Substitutions in an antibody Fv against UPF0213 protein Lreu_0682

A lysine projects from a strand of the target, UPF0213 protein Lreu_0682 of Limosilactobacillus reuteri, and meets the starting antibody in three ways: through salt bridges, a hydrogen bond and nonpolar packing. All structures and binding effects described here are computed, not measured in a laboratory.

Target sequence: MASEKYYIYVLYCADNSFYCGFTNNVKRRFHTHQTYQGAKYTRVKKRHPLKLIYSEEFESKHDALSAEYYFKHQTRRQKEKFLLDHGVDLLKLRRN

Starting Fv: VH: EVTLKESGPALVKPTQTLTLTCTFSGFSLSTNKPAIGWIRQPPGKALEWLANILWNDRKRYNPSLKNRLTISKDTSKNQVVLTMTNMDPVDTATYYCARAGIRNFDVWGQGTMVTVSS VL: DIQMTQSPSSLSASVGDRVTITCLASEDVLEQLAWYQQKPGKAPKLLIYAADILRSGVPSRFSGSGSGTDYTLTISSLQPEDFATYYCQQYLSHPLTFGGGTKVEIK

Predicted starting complex, target first:
């Protein structure tokens, strides 16, 4: 029996916002967002193109959902620090 | 400054167990919450990923080597240890440890050459 | 497992040349792709991640592009310190896999 894997992921949107989500299949979910069939937040045209900037794999659904909740409830500054600590430097992404 | 350094034996006989230690500084697993990975490179050949250990003790192994690899950490000593059993001459390579945030490796140790020979 | 194929395996170039290296993934990697530079006897050094984001401190003559399965590293004006072997790596899924490398040599 193959073990089920769970993921959180963070998208960087063209309006400089973040979207964080949960999935068991990052490739399928990202394509769903890219085609305007994902969450309401990412169906907004001005938020495209979307860039996948972070993902994290979990063996437990509970742990993945907890991580998603934690990320979503951080301030912008805290989210940026989290991403930088994980090798995502947002200064290179921004168009100021 | 962030640094990592590999240590362990330069010569191992076939069938023996290799133990490598990665000692790092300039960051901590508990504060910065990264992963540490091991990658090897046979002479003149491509890089091969071996294993990652995350700050929260989650572990991932290359499935082609899974039965031979064990990775562990000692957060208080800023160390990660890789053990590889049943060494063979084809395992001769330079072994690197490296820091990973999103499964790419942003800082590498200098590497340690391990030769497996009778 | 996602296989990464680099081309060319080697090339010769002069200082000032524009150099292009390609990396093909066996399946879509969602731009979860890194480029490394490795000089003889040295560890690899991360240049680019997320296909096109330069790591802080990397010269602007390096750029990355691509999507899906096809990715490219470009050096717009080759410098003496750029003669090295370059590797791509996908990090979408485990096992993490590297390309076979492209050696850039002085002409």
């Amino acid at each position: 029996m193959a073990s089920e894997k769970y993921y959180i992921y963070v998208l960087y949107c063209a309006d400089n916002s973040f979207y964080c989500g949960f999935t068991n299949n990052v490739k399928r979910r990202f394509h769903t967002h890219q085609t305007y069939q994902g969450a309401k937040y990412t169906r907004v045209k001005k938020r495209h193109p979307l860039k996948l900037i972070y993902s994290e794999e979990f063996e437990s659904k509970h742990d993945a959902l907890s991580a998603e909740y934690y990320f979503k409830h951080q301030t912008r500054r805290q989210k940026e620090k989290f991403l930088l600590d994980h090798g995502v430097d947002l200064l290179k992404l921004r168009r100021n | 400054e962030v640094t990592l350094k590999e240590s362990g034996p330069a010569l191992v006989k076939p069938t023996q167990t290799l133990t490598l230690t990665c000692t790092f500084s300039g960051f901590s697993l508990s504060t910065n919450k990264p992963a540490i990975g091991w990658i090897r490179q046979p002479p003149g050949k491509a890089l091969e990923w071996l294993a990652n250990i995350l700050w929260n003790d989650r572990k991932r192994y290359n499935p082609s080597l899974k039965n031979r690899l064990t990775i562990s950490k000692d957060t208080s000593k800023n160390q990660v240890v890789l053990t590889m059993t049943n060494m063979d001459p084809v395992d001769t390579a330079t072994y690197y440890c490296a820091r990973a945030g999103i499964r790419n490796f942003d800082v590498w140790g200098q590497g340690t050459m391990v030769t497996v020979s009778s | 497992d996602i296989q990464m194929t680099q081309s060319p395996s080697s090339l010769s170039a002069s200082v000032g040349d524009r150099v292009t290296i390609t990396c093909l993934a066996s399946e879509d990697v969602l731009e979860q792709l890194a480029w490394y530079q490795q000089k003889p006897g040295k560890a690899p050094k991360l240049l680019i991640y997320a296909a096109d984001i330069l790591r802080s401190g990397v010269p602007s003559r390096f750029s990355g592009s691509g999507s899906g399965t096809d990715y490219t590293l470009t050096i717009s004006s080759l410098q003496p310190e750029d003669f090295a072997t370059y590797y791509c790596q996908q990090y979408l899924s485990h096992p993490l896999t590297f390309g076979g490398g492209t050696k850039v040599e002085i002409k």

That lysine is Lys51. Binder residues carry the label VH or VL, unlabelled residues belong to the target, and numbering runs sequentially along each chain. The starting Fv is the current lead until a candidate outranks it.

The first candidate is VL Tyr49Asn, at a framework tyrosine that rests against Val88 and hydrogen-bonds to the Asp89 backbone. With this substitution, the modelled complex seems more loosely bound. Asparagine bonds to the Gly87 backbone instead and leaves Val88, which suggests that a small polar group cannot replace the ring's packing.

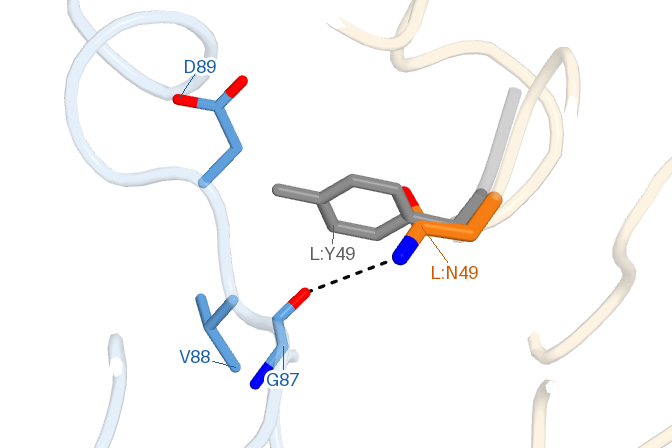
VL Tyr49Asn beside Gly87, Val88 and Asp89, with the old side chain gray, the new one orange and target residues blue. Only one of the repeated predictions is pictured each time, with dashes for its possible hydrogen bonds; the text follows the consensus of the predictions, so the two can differ.

VH Ile102Val shortens a CDR-H3 residue that touches Tyr54, His86 and Val88. According to the prediction, this variant binds worse than the current lead. Valine keeps a backbone hydrogen bond with His86 but packs only against Tyr54, and VL Tyr49 loses Val88. Thinner nonpolar contact is the likely cost.

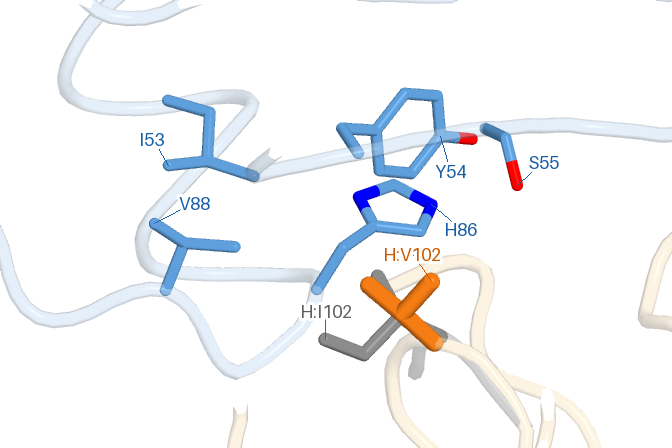
VH Ile102Val with Tyr54, His86 and Val88.

VL Gln32Met replaces a CDR-L1 glutamine that lies against Leu52 and hydrogen-bonds to its backbone. The substitution is expected to leave the Fv binding far less tightly. The complex cannot be placed reliably, so the new contacts are unknown, but methionine lacks the amide that plausibly anchors the loop to this strand.

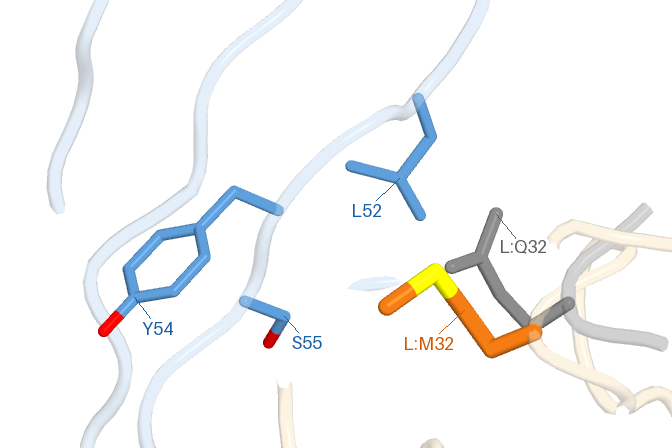
VL Gln32Met with Leu52, Tyr54 and Ser55.

VL Ile53Trp enlarges a CDR-L2 residue in contact with Lys51, Lys92 and Leu93. The bottom line is greatly improved predicted binding, and this candidate becomes the current lead. Tryptophan keeps those partners and adds Leu90 and the target's own Ile53. Its broad indole ring probably bridges the strand and the neighbouring loop, burying more nonpolar surface.

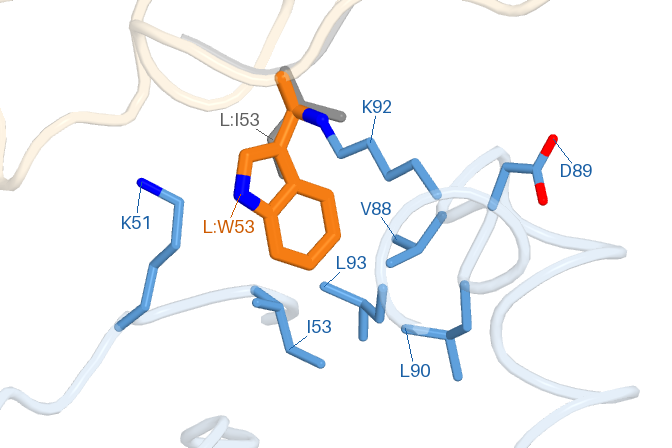
VL Ile53Trp among target residues Lys51, Ile53, Leu90, Lys92 and Leu93.

VL Leu30Tyr changes a CDR-L1 leucine nestled against Val26, Lys27, Phe30 and Leu52. With tyrosine, the computed association seems to deteriorate sharply. No trustworthy binding arrangement emerges, so it is only an inference that the long ring is too large for this spot between helix and strand.

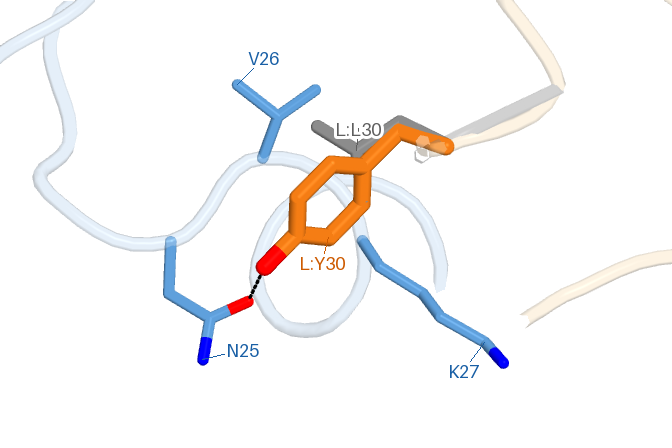
VL Leu30Tyr near Asn25, Val26 and Lys27, with the old binder laid onto the new pose.

VH Asn104Arg alters a CDR-H3 residue with no stable hold on the target. With arginine, the modelled complex seems more tightly bound, and the substitution joins the current lead. Arginine hydrogen-bonds to the Gly87 backbone, although VH Ile102 loses Val88. The longer side chain presumably spans a gap that asparagine cannot.

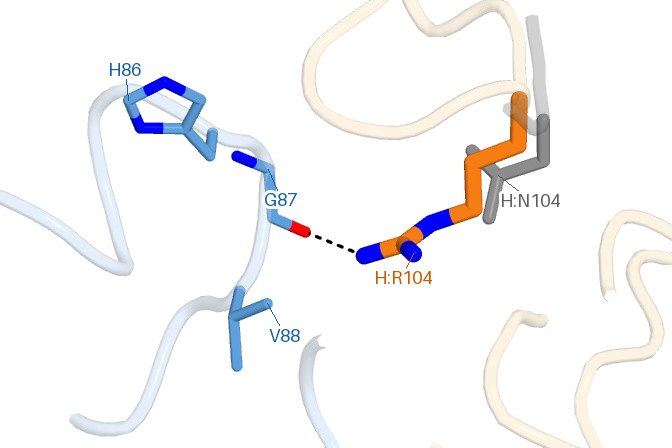
VH Asn104Arg with His86, Gly87 and Val88.

VL Glu31Tyr replaces a glutamate that forms a salt bridge with Lys51. The prediction has this variant binding far worse than the current lead. Tyrosine settles against Phe30, and amid other shifts VH Arg103 loses its hydrogen bond to the Ser55 backbone. Either the missing charge or the effort of accommodating a ring could be responsible.

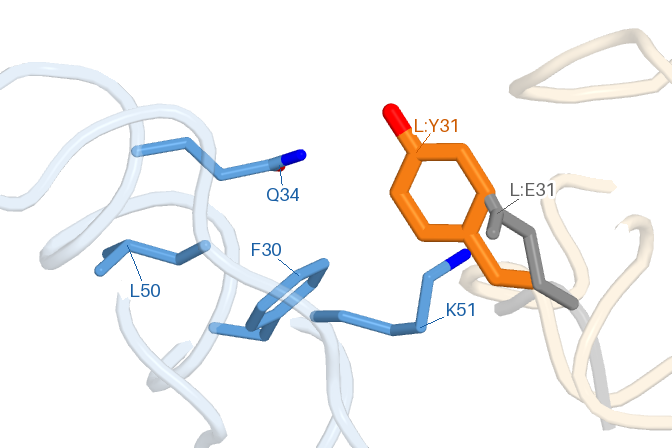
VL Glu31Tyr with Phe30, Gln34 and Lys51.

VL Leu30Ile moves the branch point of the side chain that touches Val26, Lys27, Phe30 and Leu52. This probably leaves the Fv binding slightly more tightly in the model, and it is carried forward. Isoleucine keeps all those partners except Val26, so the contacts do not explain the small gain.

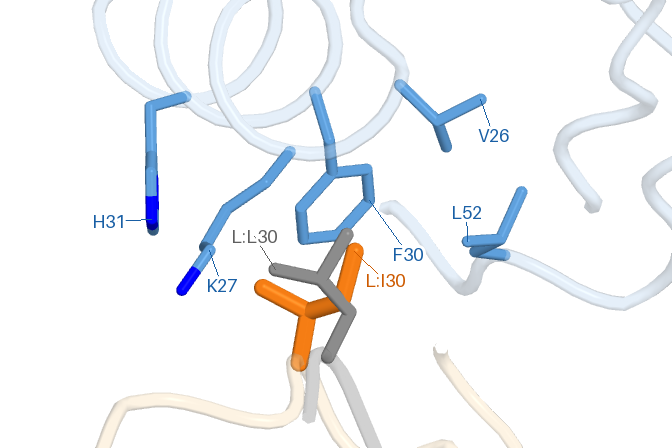
VL Leu30Ile with Val26, Lys27, Phe30 and Leu52.

VL Ile30Ala cuts back that isoleucine, which lies against Lys27, Phe30 and Leu52. On balance, predicted binding is about the same, and the current lead keeps isoleucine. Alanine touches only Phe30. Taken with the tyrosine result, this suggests that avoiding excess bulk matters more here than filling the space.

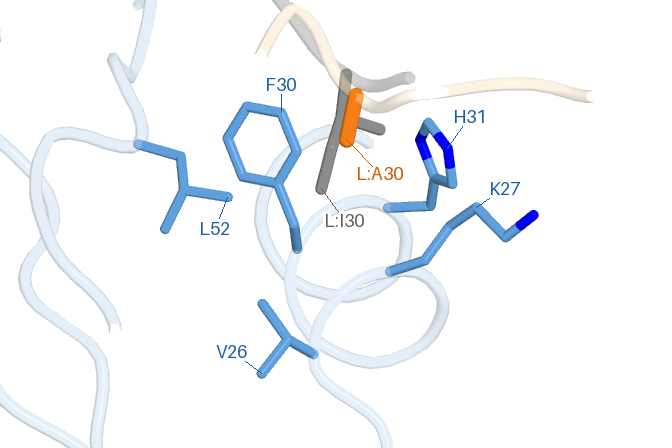
VL Ile30Ala with Lys27, Phe30 and Leu52.

VL Glu27Asp shortens the acidic partner of Lys27. With aspartate, the computed association seems to hold, and the current lead stands. The salt bridge persists, probably because the flexible lysine can reach a carboxylate at either length.

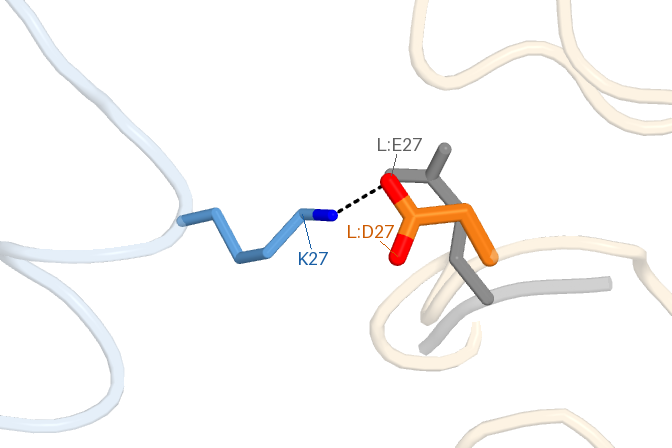
VL Glu27Asp beside Lys27.

VH Trp55Tyr exchanges a CDR-H2 ring that only grazes Glu56. The modelled complex seems just as tightly bound, so the substitution is not kept. Tyrosine brushes Glu56 just as lightly, and neither ring appears to contribute much.

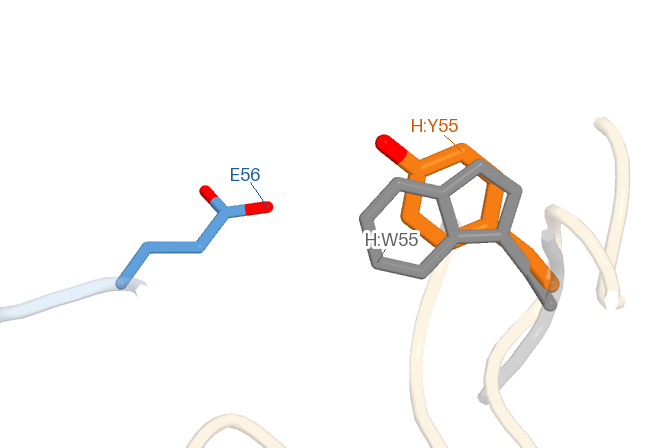
VH Trp55Tyr beside Glu56.

VL Trp53Tyr replaces the indole that, in the current lead, covers target residues Tyr12, Lys51, Ile53 and Leu90. According to the prediction, this variant binds far worse. Tyrosine touches only Lys51 and Leu93, while VL Glu31 loses its salt bridge and VL Tyr49 its bond to Asp89. Aromatic character alone is apparently insufficient, as the smaller, more polar ring does not cover the same patch.

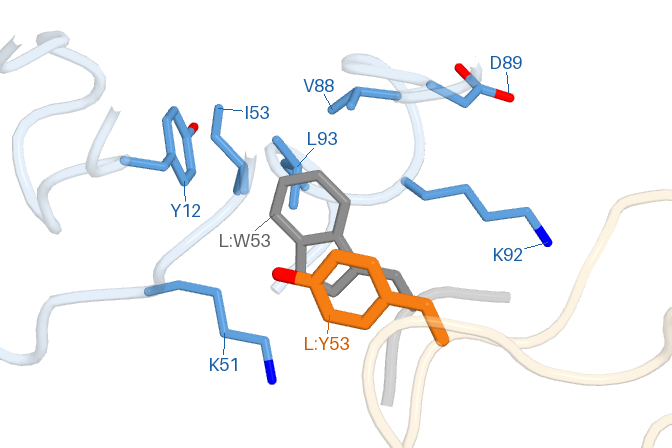
VL Trp53Tyr among target residues Tyr12, Lys51, Ile53 and Leu93.

VL Glu31Ser puts a small neutral residue in place of the glutamate paired with Lys51. Probably, the modelled Fv binds just as tightly, and the current lead is unchanged. Serine makes no lasting target contact, though hydrogen bonds to Asp85 and Lys92 appear elsewhere. The salt bridge thus looks dispensable, perhaps because VL Asp52 also pairs with Lys51, and bulk becomes the likelier explanation for VL Glu31Tyr.

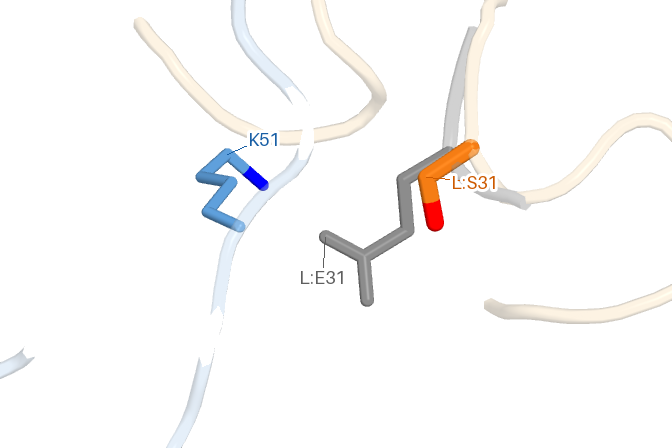
VL Glu31Ser beside Lys51.

VL Trp53Ile restores the starting residue where tryptophan meets the target's Tyr12, Lys51, Ile53 and Leu90. The bottom line is poorer predicted binding, so tryptophan stays. Isoleucine returns to Lys51, Lys92 and Leu93. Like tyrosine, it misses the target's Ile53, supporting the idea that the indole's breadth is what counts.

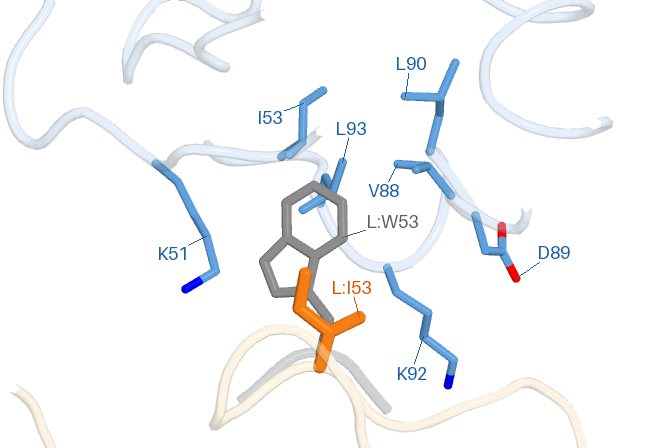
VL Trp53Ile among target residues Lys51, Ile53, Leu90, Lys92 and Leu93.

VH Ile102Val is now made in the current lead, where the isoleucine packs against Tyr54 alone. This time the computed association seems to hold, though isoleucine is retained. Valine touches Tyr54 and His86. With the Val88 contact already gone, shortening the side chain may cost less, a reminder that a substitution's effect depends on its surroundings.

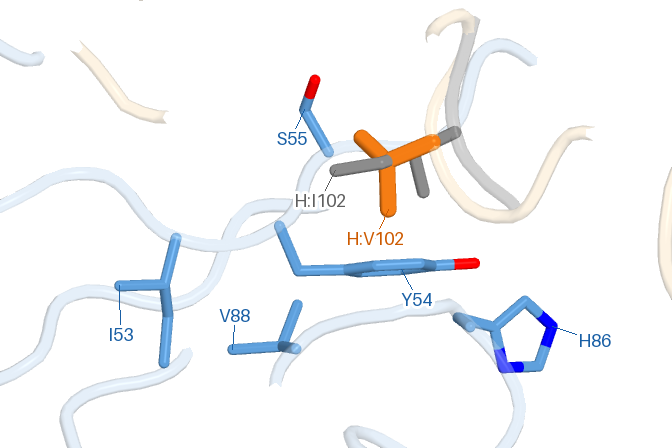
VH Ile102Val with Tyr54, Ser55, His86 and Val88.

VH Trp55Leu puts an aliphatic side chain in place of the ring that skims Glu56. The modelled complex seems about as tightly bound, and the current lead stands. Leucine has no consistent target contact, which fits a position at the fringe of the interface.

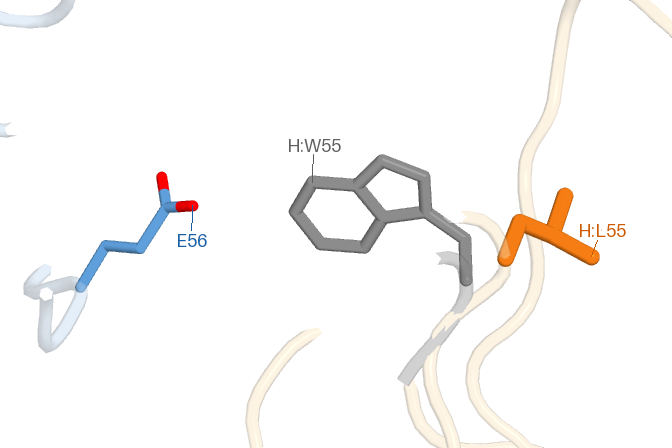
VH Trp55Leu beside Glu56.

The best design overall combines VL Ile53Trp, VH Asn104Arg and VL Leu30Ile. It is predicted to bind far better than the starting Fv, with a confidently modelled interface.

Final Fv: VH: EVTLKESGPALVKPTQTLTLTCTFSGFSLSTNKPAIGWIRQPPGKALEWLANILWNDRKRYNPSLKNRLTISKDTSKNQVVLTMTNMDPVDTATYYCARAGIRRFDVWGQGTMVTVSS VL: DIQMTQSPSSLSASVGDRVTITCLASEDVIEQLAWYQQKPGKAPKLLIYAADWLRSGVPSRFSGSGSGTDYTLTISSLQPEDFATYYCQQYLSHPLTFGGGTKVEIK

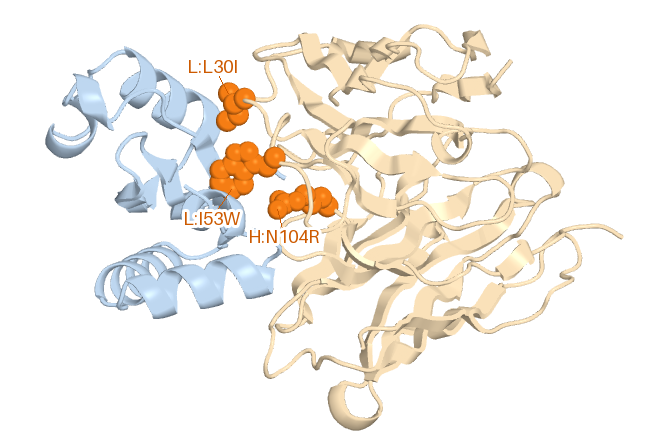
The whole final complex, with the target pale blue, the binder pale orange and side chains that differ from the start as orange spheres.

Against this target, the predictions favor broad packing near Lys51 combined with hydrogen bonds to exposed backbone. Tryptophan at VL 53 gives the largest gain. Arginine at VH 104 reaches the Gly87 backbone, glutamine at VL 32 holds the Leu52 backbone, and tyrosine at VL 49 both covers Val88 and bonds to Asp89. A compact nonpolar residue suits VL 30, and isoleucine is the safer choice at VH 102, against Tyr54.

The predictions tolerate either acid at VL 27, serine at VL 31, and tyrosine or leucine at VH 55. They argue against tyrosine at VL 30 or VL 31, methionine at VL 32, asparagine at VL 49, and trading the VL 53 tryptophan for a smaller side chain, even an aromatic one.